Interviewer: The target is an IS200/IS605 family transposase from Bacteroides sp.: MSKVNALYHIVFCTKRRELTIPEALKNDLYRFIWSIIKDANCKLLRIGGIPNHIHMLVSLHPSIALSDLMRLIKTNTSNWMNNNPQFMHFQGWASEYFATTVSPESKDKVINYIMNQEEHHLHKPFDQELDEVFEAALLTLHPNDLK
The starting binder is an 88-residue minibinder: RSLAEILGEVFSPEFISKLLSALRDFIRNGDEEEFSRVMDELLSSAFNQLLERISDDGDDDDDDIFHLIDLLTIIFFNMMDLAKERRQ
Where do they meet?

Designer: The binder's fourth helix lies across target strand residues such as Val11 and Phe98 and helical ones such as Tyr113 and His121, with its other helices contributing nearby. All structures and binding changes here are computed predictions, not measurements.

Interviewer: The first round is L7K+S44A. Binder Leu7 grazes target Phe134, while Ser44 packs on Phe98 and hydrogen-bonds to Thr100. Is predicted binding lower or higher?

Designer: Much higher, and this becomes the parent sequence. Lys7 forms a salt bridge with target Glu129, Ala44 only brushes Thr100, and the binder shifts, bringing its Ile16 against Phe134 and Ala137. The charge pair may help, but neither edit is tested alone.

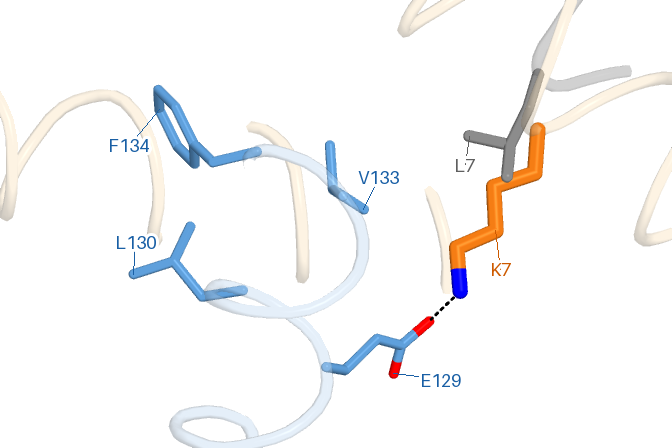
L7K near target Glu129 and Phe134, with the old side chain gray, the new one orange and target residues blue. These views use one predicted model apiece and draw its polar contacts as dashes; only those that persist from model to model count as bonds in the text.

Interviewer: Binder loop residue Ile54 packs on target Lys109 and makes a backbone hydrogen bond to it; Asp63 skims His120. If I introduce I54T+D63E, does modelled binding go down?

Designer: Yes, sharply, and no reliable pose emerges. Smaller, polar threonine may cover the lysine's hydrocarbon stem poorly, though Glu63 could also be responsible.

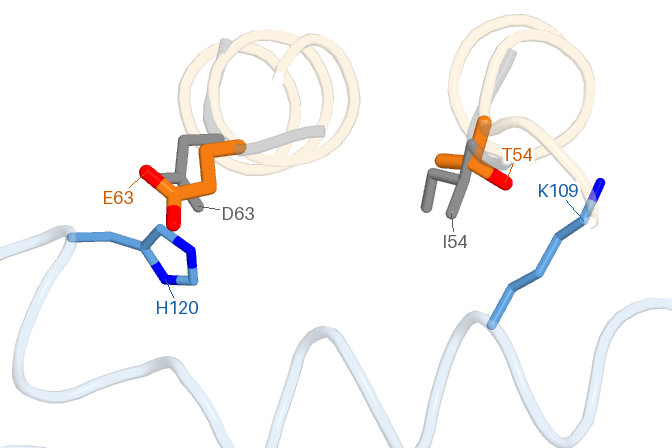
I54T+D63E overlaid on the parent's pose, by target Lys109 and His120.

Interviewer: Binder Ile16 touches target Val133, Phe134 and Ala137, and Asp70 hydrogen-bonds to Tyr113, Gln117 and His121. What does I16V+D70F do to predicted binding?

Designer: It weakens it greatly, leaving the binder's placement uncertain. Phenylalanine cannot make those hydrogen bonds and may crowd the polar pocket, while valine offers less packing surface.

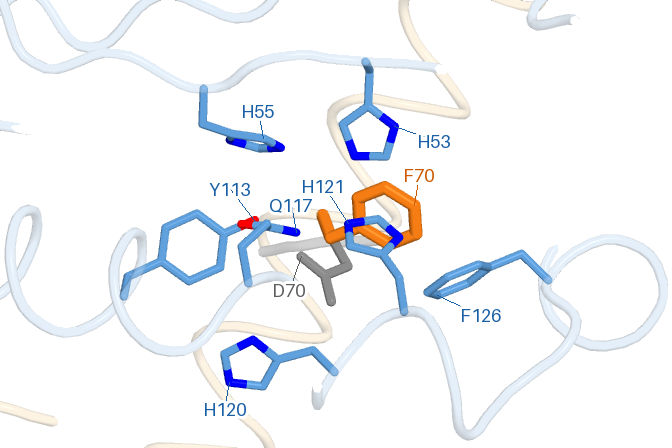
D70F overlaid on the parent's pose, among target Tyr113, Gln117 and His121.

Interviewer: Binder Arg28 just reaches target Lys147, and Phe76 rests on Glu96, Tyr97 and Phe98. Is computed binding lower or higher after R28Q+F76E?

Designer: Far lower, with no trustworthy pose. I suspect Glu76, which replaces a ring with a negative charge beside target Glu96.

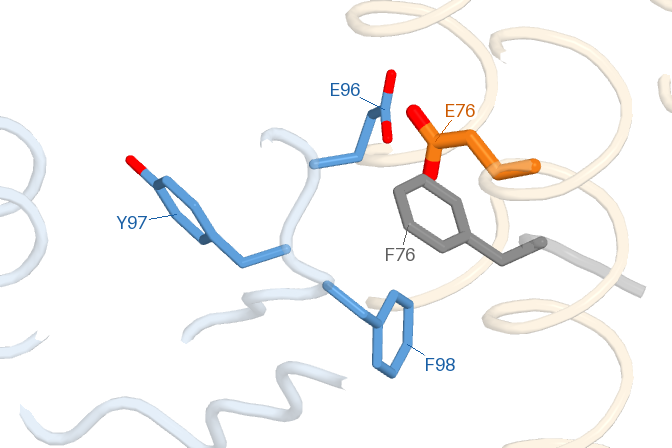
F76E overlaid on the parent's pose, beside target Glu96, Tyr97 and Phe98.

Interviewer: Binder Asp62 grazes target Asn112, and Phe66 covers Asn112, Tyr113, Asn116 and His120. With D62S+F66I, does predicted binding go down?

Designer: Yes, steeply. Ser62 has no lasting contact, Ile66 keeps only Tyr113 and His120, and the binder shifts. A branched side chain probably covers this helix face less well than a flat ring.

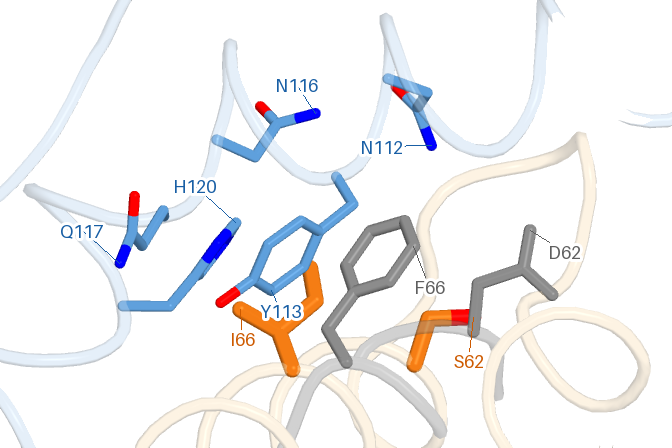
D62S+F66I by target Asn112, Tyr113, Asn116 and His120.

Interviewer: Binder Ser36, in the third helix, has no stable partner, and Phe66 still covers that face. What does S36R+F66Y do to modelled binding?

Designer: It strengthens it, so both edits join the parent sequence. Arg36 forms a salt bridge with target Glu96 and hydrogen-bonds to the Tyr97 backbone. Tyr66 keeps a ring on Tyr113 and Asn116. Arginine's reach is a plausible explanation, though tyrosine may contribute.

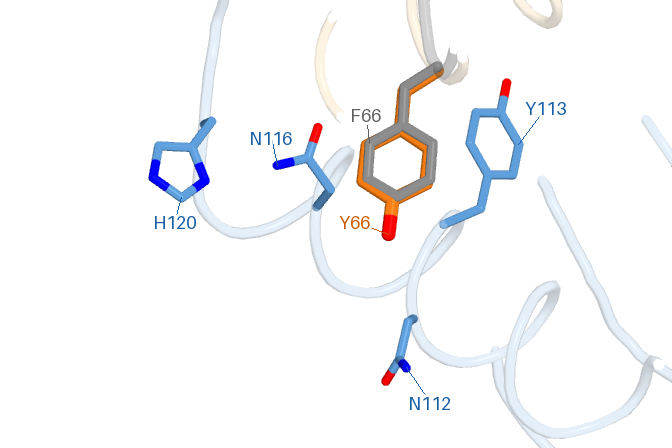
F66Y beside target Tyr113 and Asn116.

Interviewer: Next is R36K+N78P. Binder Arg36 holds target Glu96 and Tyr97, and Asn78 packs on Leu130. Is predicted binding lower or higher?

Designer: Much lower, without a dependable pose. Lysine keeps the charge, so the likelier cause is proline, which lacks the backbone hydrogen the fourth helix needs.

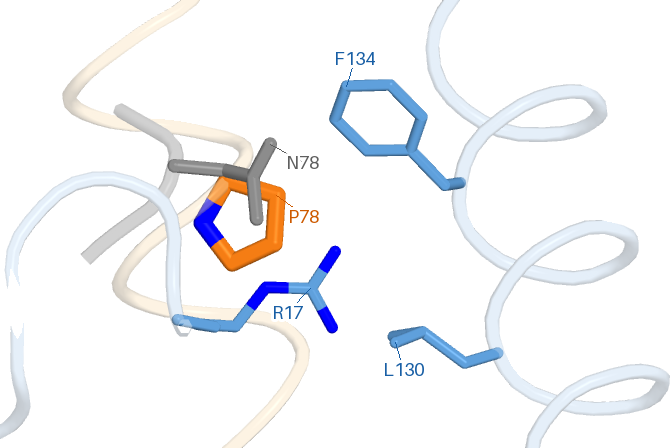
N78P near target Arg17, Leu130 and Phe134.

Interviewer: Binder Leu20 sits on target Phe134, and Arg36 still pairs with Glu96. If I introduce L20V+R36L, does computed binding go down?

Designer: Yes, it drops. Val20 touches Ala137 and Leu141 instead, and Leu36 finds no steady partner. That fits a useful salt bridge at 36, although the valine confounds the comparison.

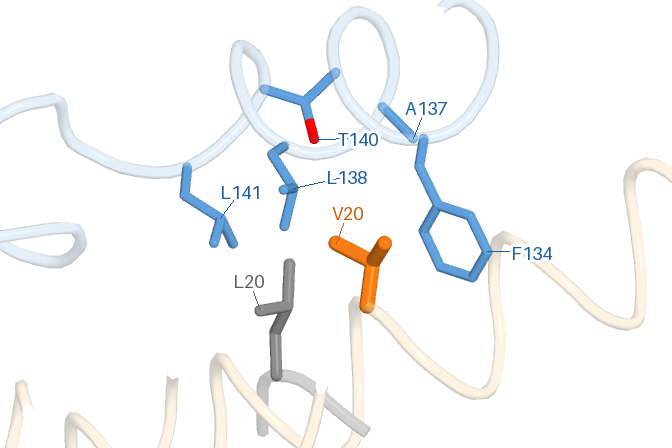
L20V near target Phe134, Ala137 and Leu141.

Interviewer: Binder Tyr66 lies on target Tyr113 and Asn116, and Leu71 on Phe126 and Glu129. What does Y66R+L71F do to predicted binding?

Designer: It weakens it considerably. Arg66 keeps both partners, and Phe71 touches Phe126, Leu130 and Phe134, but the pose shifts and binder Ile16, Leu20 and Phe47 lose contacts. Perhaps the larger residue at 71 displaces the binder.

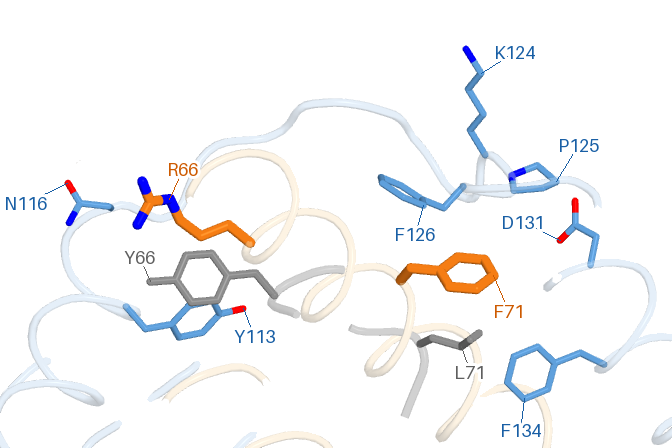
Y66R+L71F with target Tyr113, Asn116, Phe126 and Phe134.

Interviewer: Binder Phe47 packs on target His9, Thr100 and Val110, and Ile74 on Phe126. Is modelled binding lower or higher after F47L+I74E?

Designer: Far lower. Leu47 touches only Phe98. Glu74 gains a salt bridge with Arg17 and a hydrogen bond to His53, but these may not repay the lost packing or the cost of moving a charge out of water near Leu130.

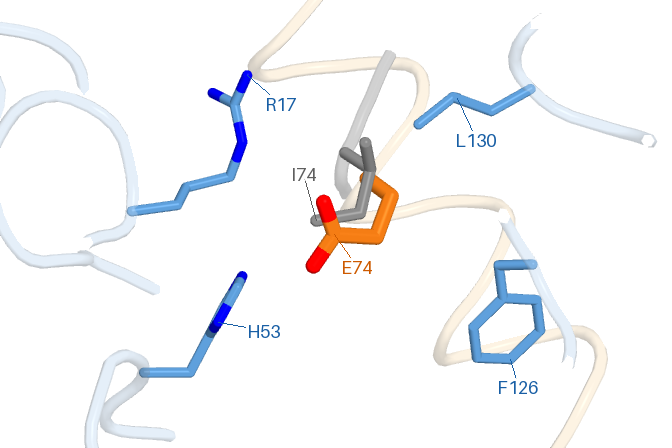
I74E among target Arg17, His53, Phe126 and Leu130.

Interviewer: Binder loop residue Phe11 brushes target Val133, and Asp63 brushes Asn116. With F11R+D63E, does predicted binding go down?

Designer: Yes, a long way. Glu63 hydrogen-bonds to His120 and Arg11 scarcely reaches Glu129, while the binder shifts and loses its Lys7 salt bridge. Phe11 may support the binder's own fold, but both variants carrying D63E fare badly, so the cause is unresolved.

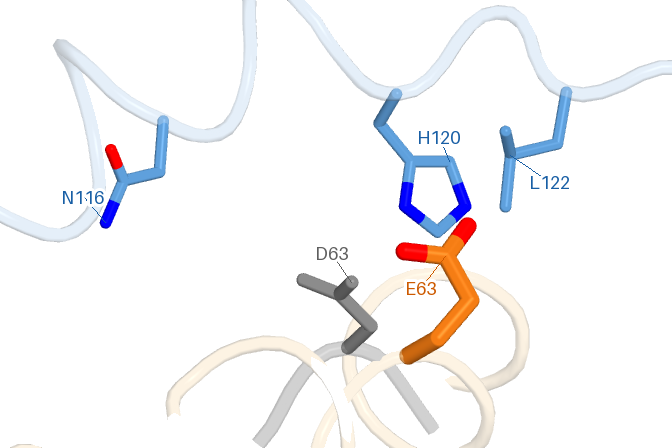
D63E near target Asn116 and His120.

Interviewer: Binder Leu71 contacts target Phe126 and Glu129, and Asp81 forms a salt bridge with Arg17. What does L71E+D81N do to computed binding?

Designer: It weakens it severely. Glu71 hydrogen-bonds to the backbone of target Asp127 but sits near its negative charge, and Asn81 loses Arg17. Repulsion and the missing salt bridge could both count.

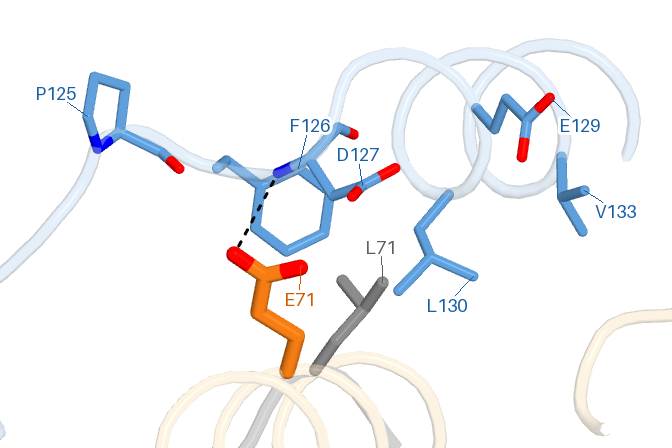
L71E near target Phe126, Asp127 and Leu130.

Interviewer: Binder Lys7 pairs with target Glu129, and Phe77 nestles among Val11, Cys13, Glu96, Tyr97 and Phe98. Is predicted binding lower or higher after K7P+F77I?

Designer: Much lower. Pro7 loses the salt bridge, Ile77 keeps every partner but Glu96, and binder Ile16 leaves its hydrophobic patch as the pose shifts. Proline may disrupt the first helix, and isoleucine may underfill the pocket.

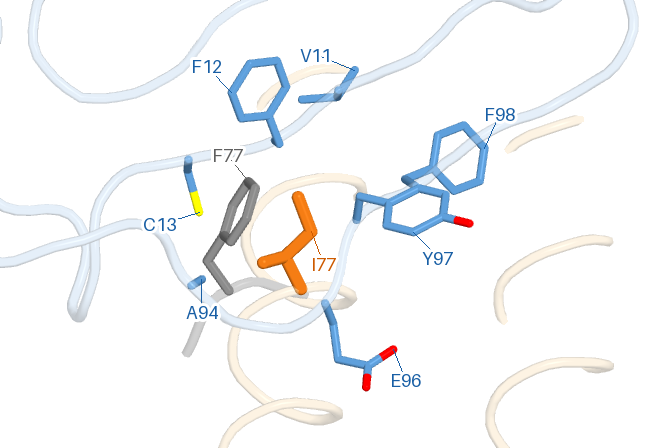
F77I among target Val11, Cys13, Tyr97 and Phe98.

Interviewer: Binder Ile69 packs on target Tyr113, and Phe76 on Tyr97 and Phe98. If I introduce I69P+F76L, does modelled binding go down?

Designer: Yes, heavily, and the pose cannot be placed reliably. Proline probably distorts the main binding helix, so this says little about leucine at 76.

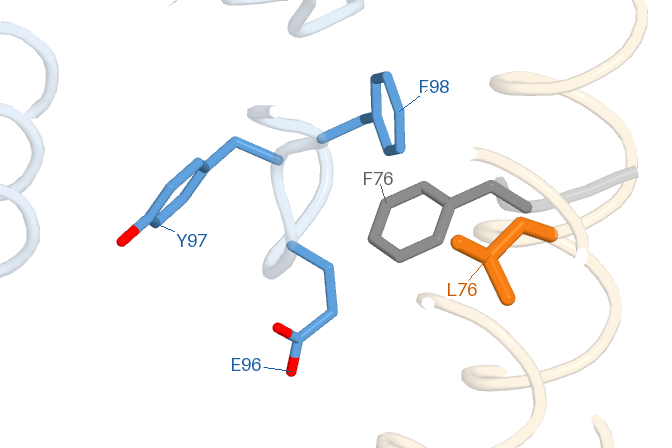
F76L beside target Glu96, Tyr97 and Phe98.

Interviewer: Binder Leu3 currently has no steady contact, and Phe47 touches target His9, Thr100 and Val110. What does L3F+F47Y do to predicted binding?

Designer: It strengthens it, and both edits enter the parent sequence. Phe3 packs on target Glu129, while Tyr47 stays on His9 and Thr100 and adds a hydrogen bond to His9. A ring with a polar tip seems suited here, though either edit could supply the gain.

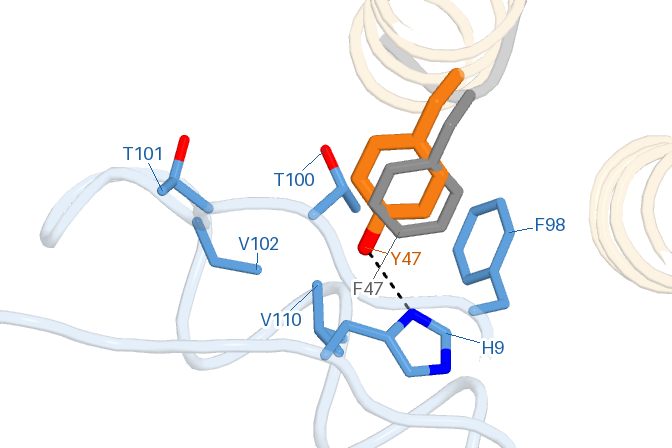
F47Y near target His9 and Thr100.

Interviewer: Binder Asp63 skims target His120, and Tyr66 covers Tyr113, Asn116 and His120. Is computed binding lower or higher after D63S+Y66S?

Designer: Far lower. Ser63 has no stable partner, and Ser66 keeps only Tyr113. Every variant without an aromatic residue at 66 falls sharply, suggesting the ring matters, though each carries another edit.

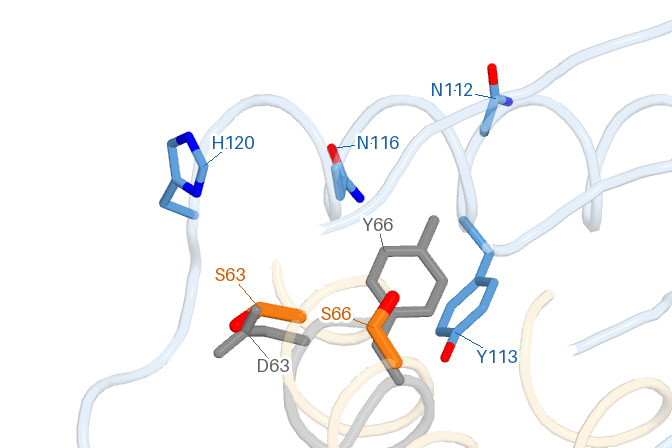
D63S+Y66S by target Tyr113, Asn116 and His120.

Interviewer: Which design comes out best?

Designer: The one carrying L3F+L7K+S36R+S44A+F47Y+F66Y, with a confidently modelled interface and predicted binding far above the start: RSFAEIKGEVFSPEFISKLLSALRDFIRNGDEEEFRRVMDELLASAYNQLLERISDDGDDDDDDIYHLIDLLTIIFFNMMDLAKERRQ

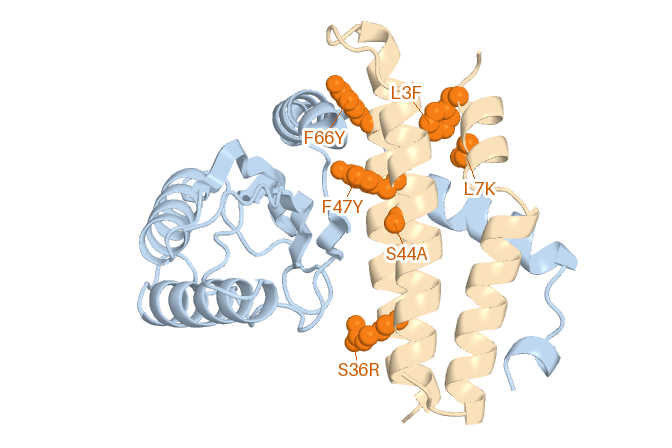
The final complex, with the target pale blue, the binder pale orange and side chains differing from the start as orange spheres.

Interviewer: So what does this target want from a binder?

Designer: The predictions favor an intact fourth helix with aromatic residues at binder 66, against target Tyr113 and Asn116, and at 76 and 77, against Tyr97 and Phe98. They favor Asp70 hydrogen-bonding to target Tyr113 and Gln117, Tyr47 meeting target His9, and hydrophobic side chains at binder 16, 20, 54, 71 and 74.

Around that core, they favor complementary charges: binder Arg36 and Lys84 with target Glu96, Asp81 with Arg17, Asp56 with Lys109, and Lys7 with Glu129 or, in the final design, Glu132.

They disfavor helical prolines, smaller replacements for the contacting rings, and glutamate at binder 71, 74 or 76, even when it gains a polar contact. Since edits come in pairs, each single-position preference remains an inference.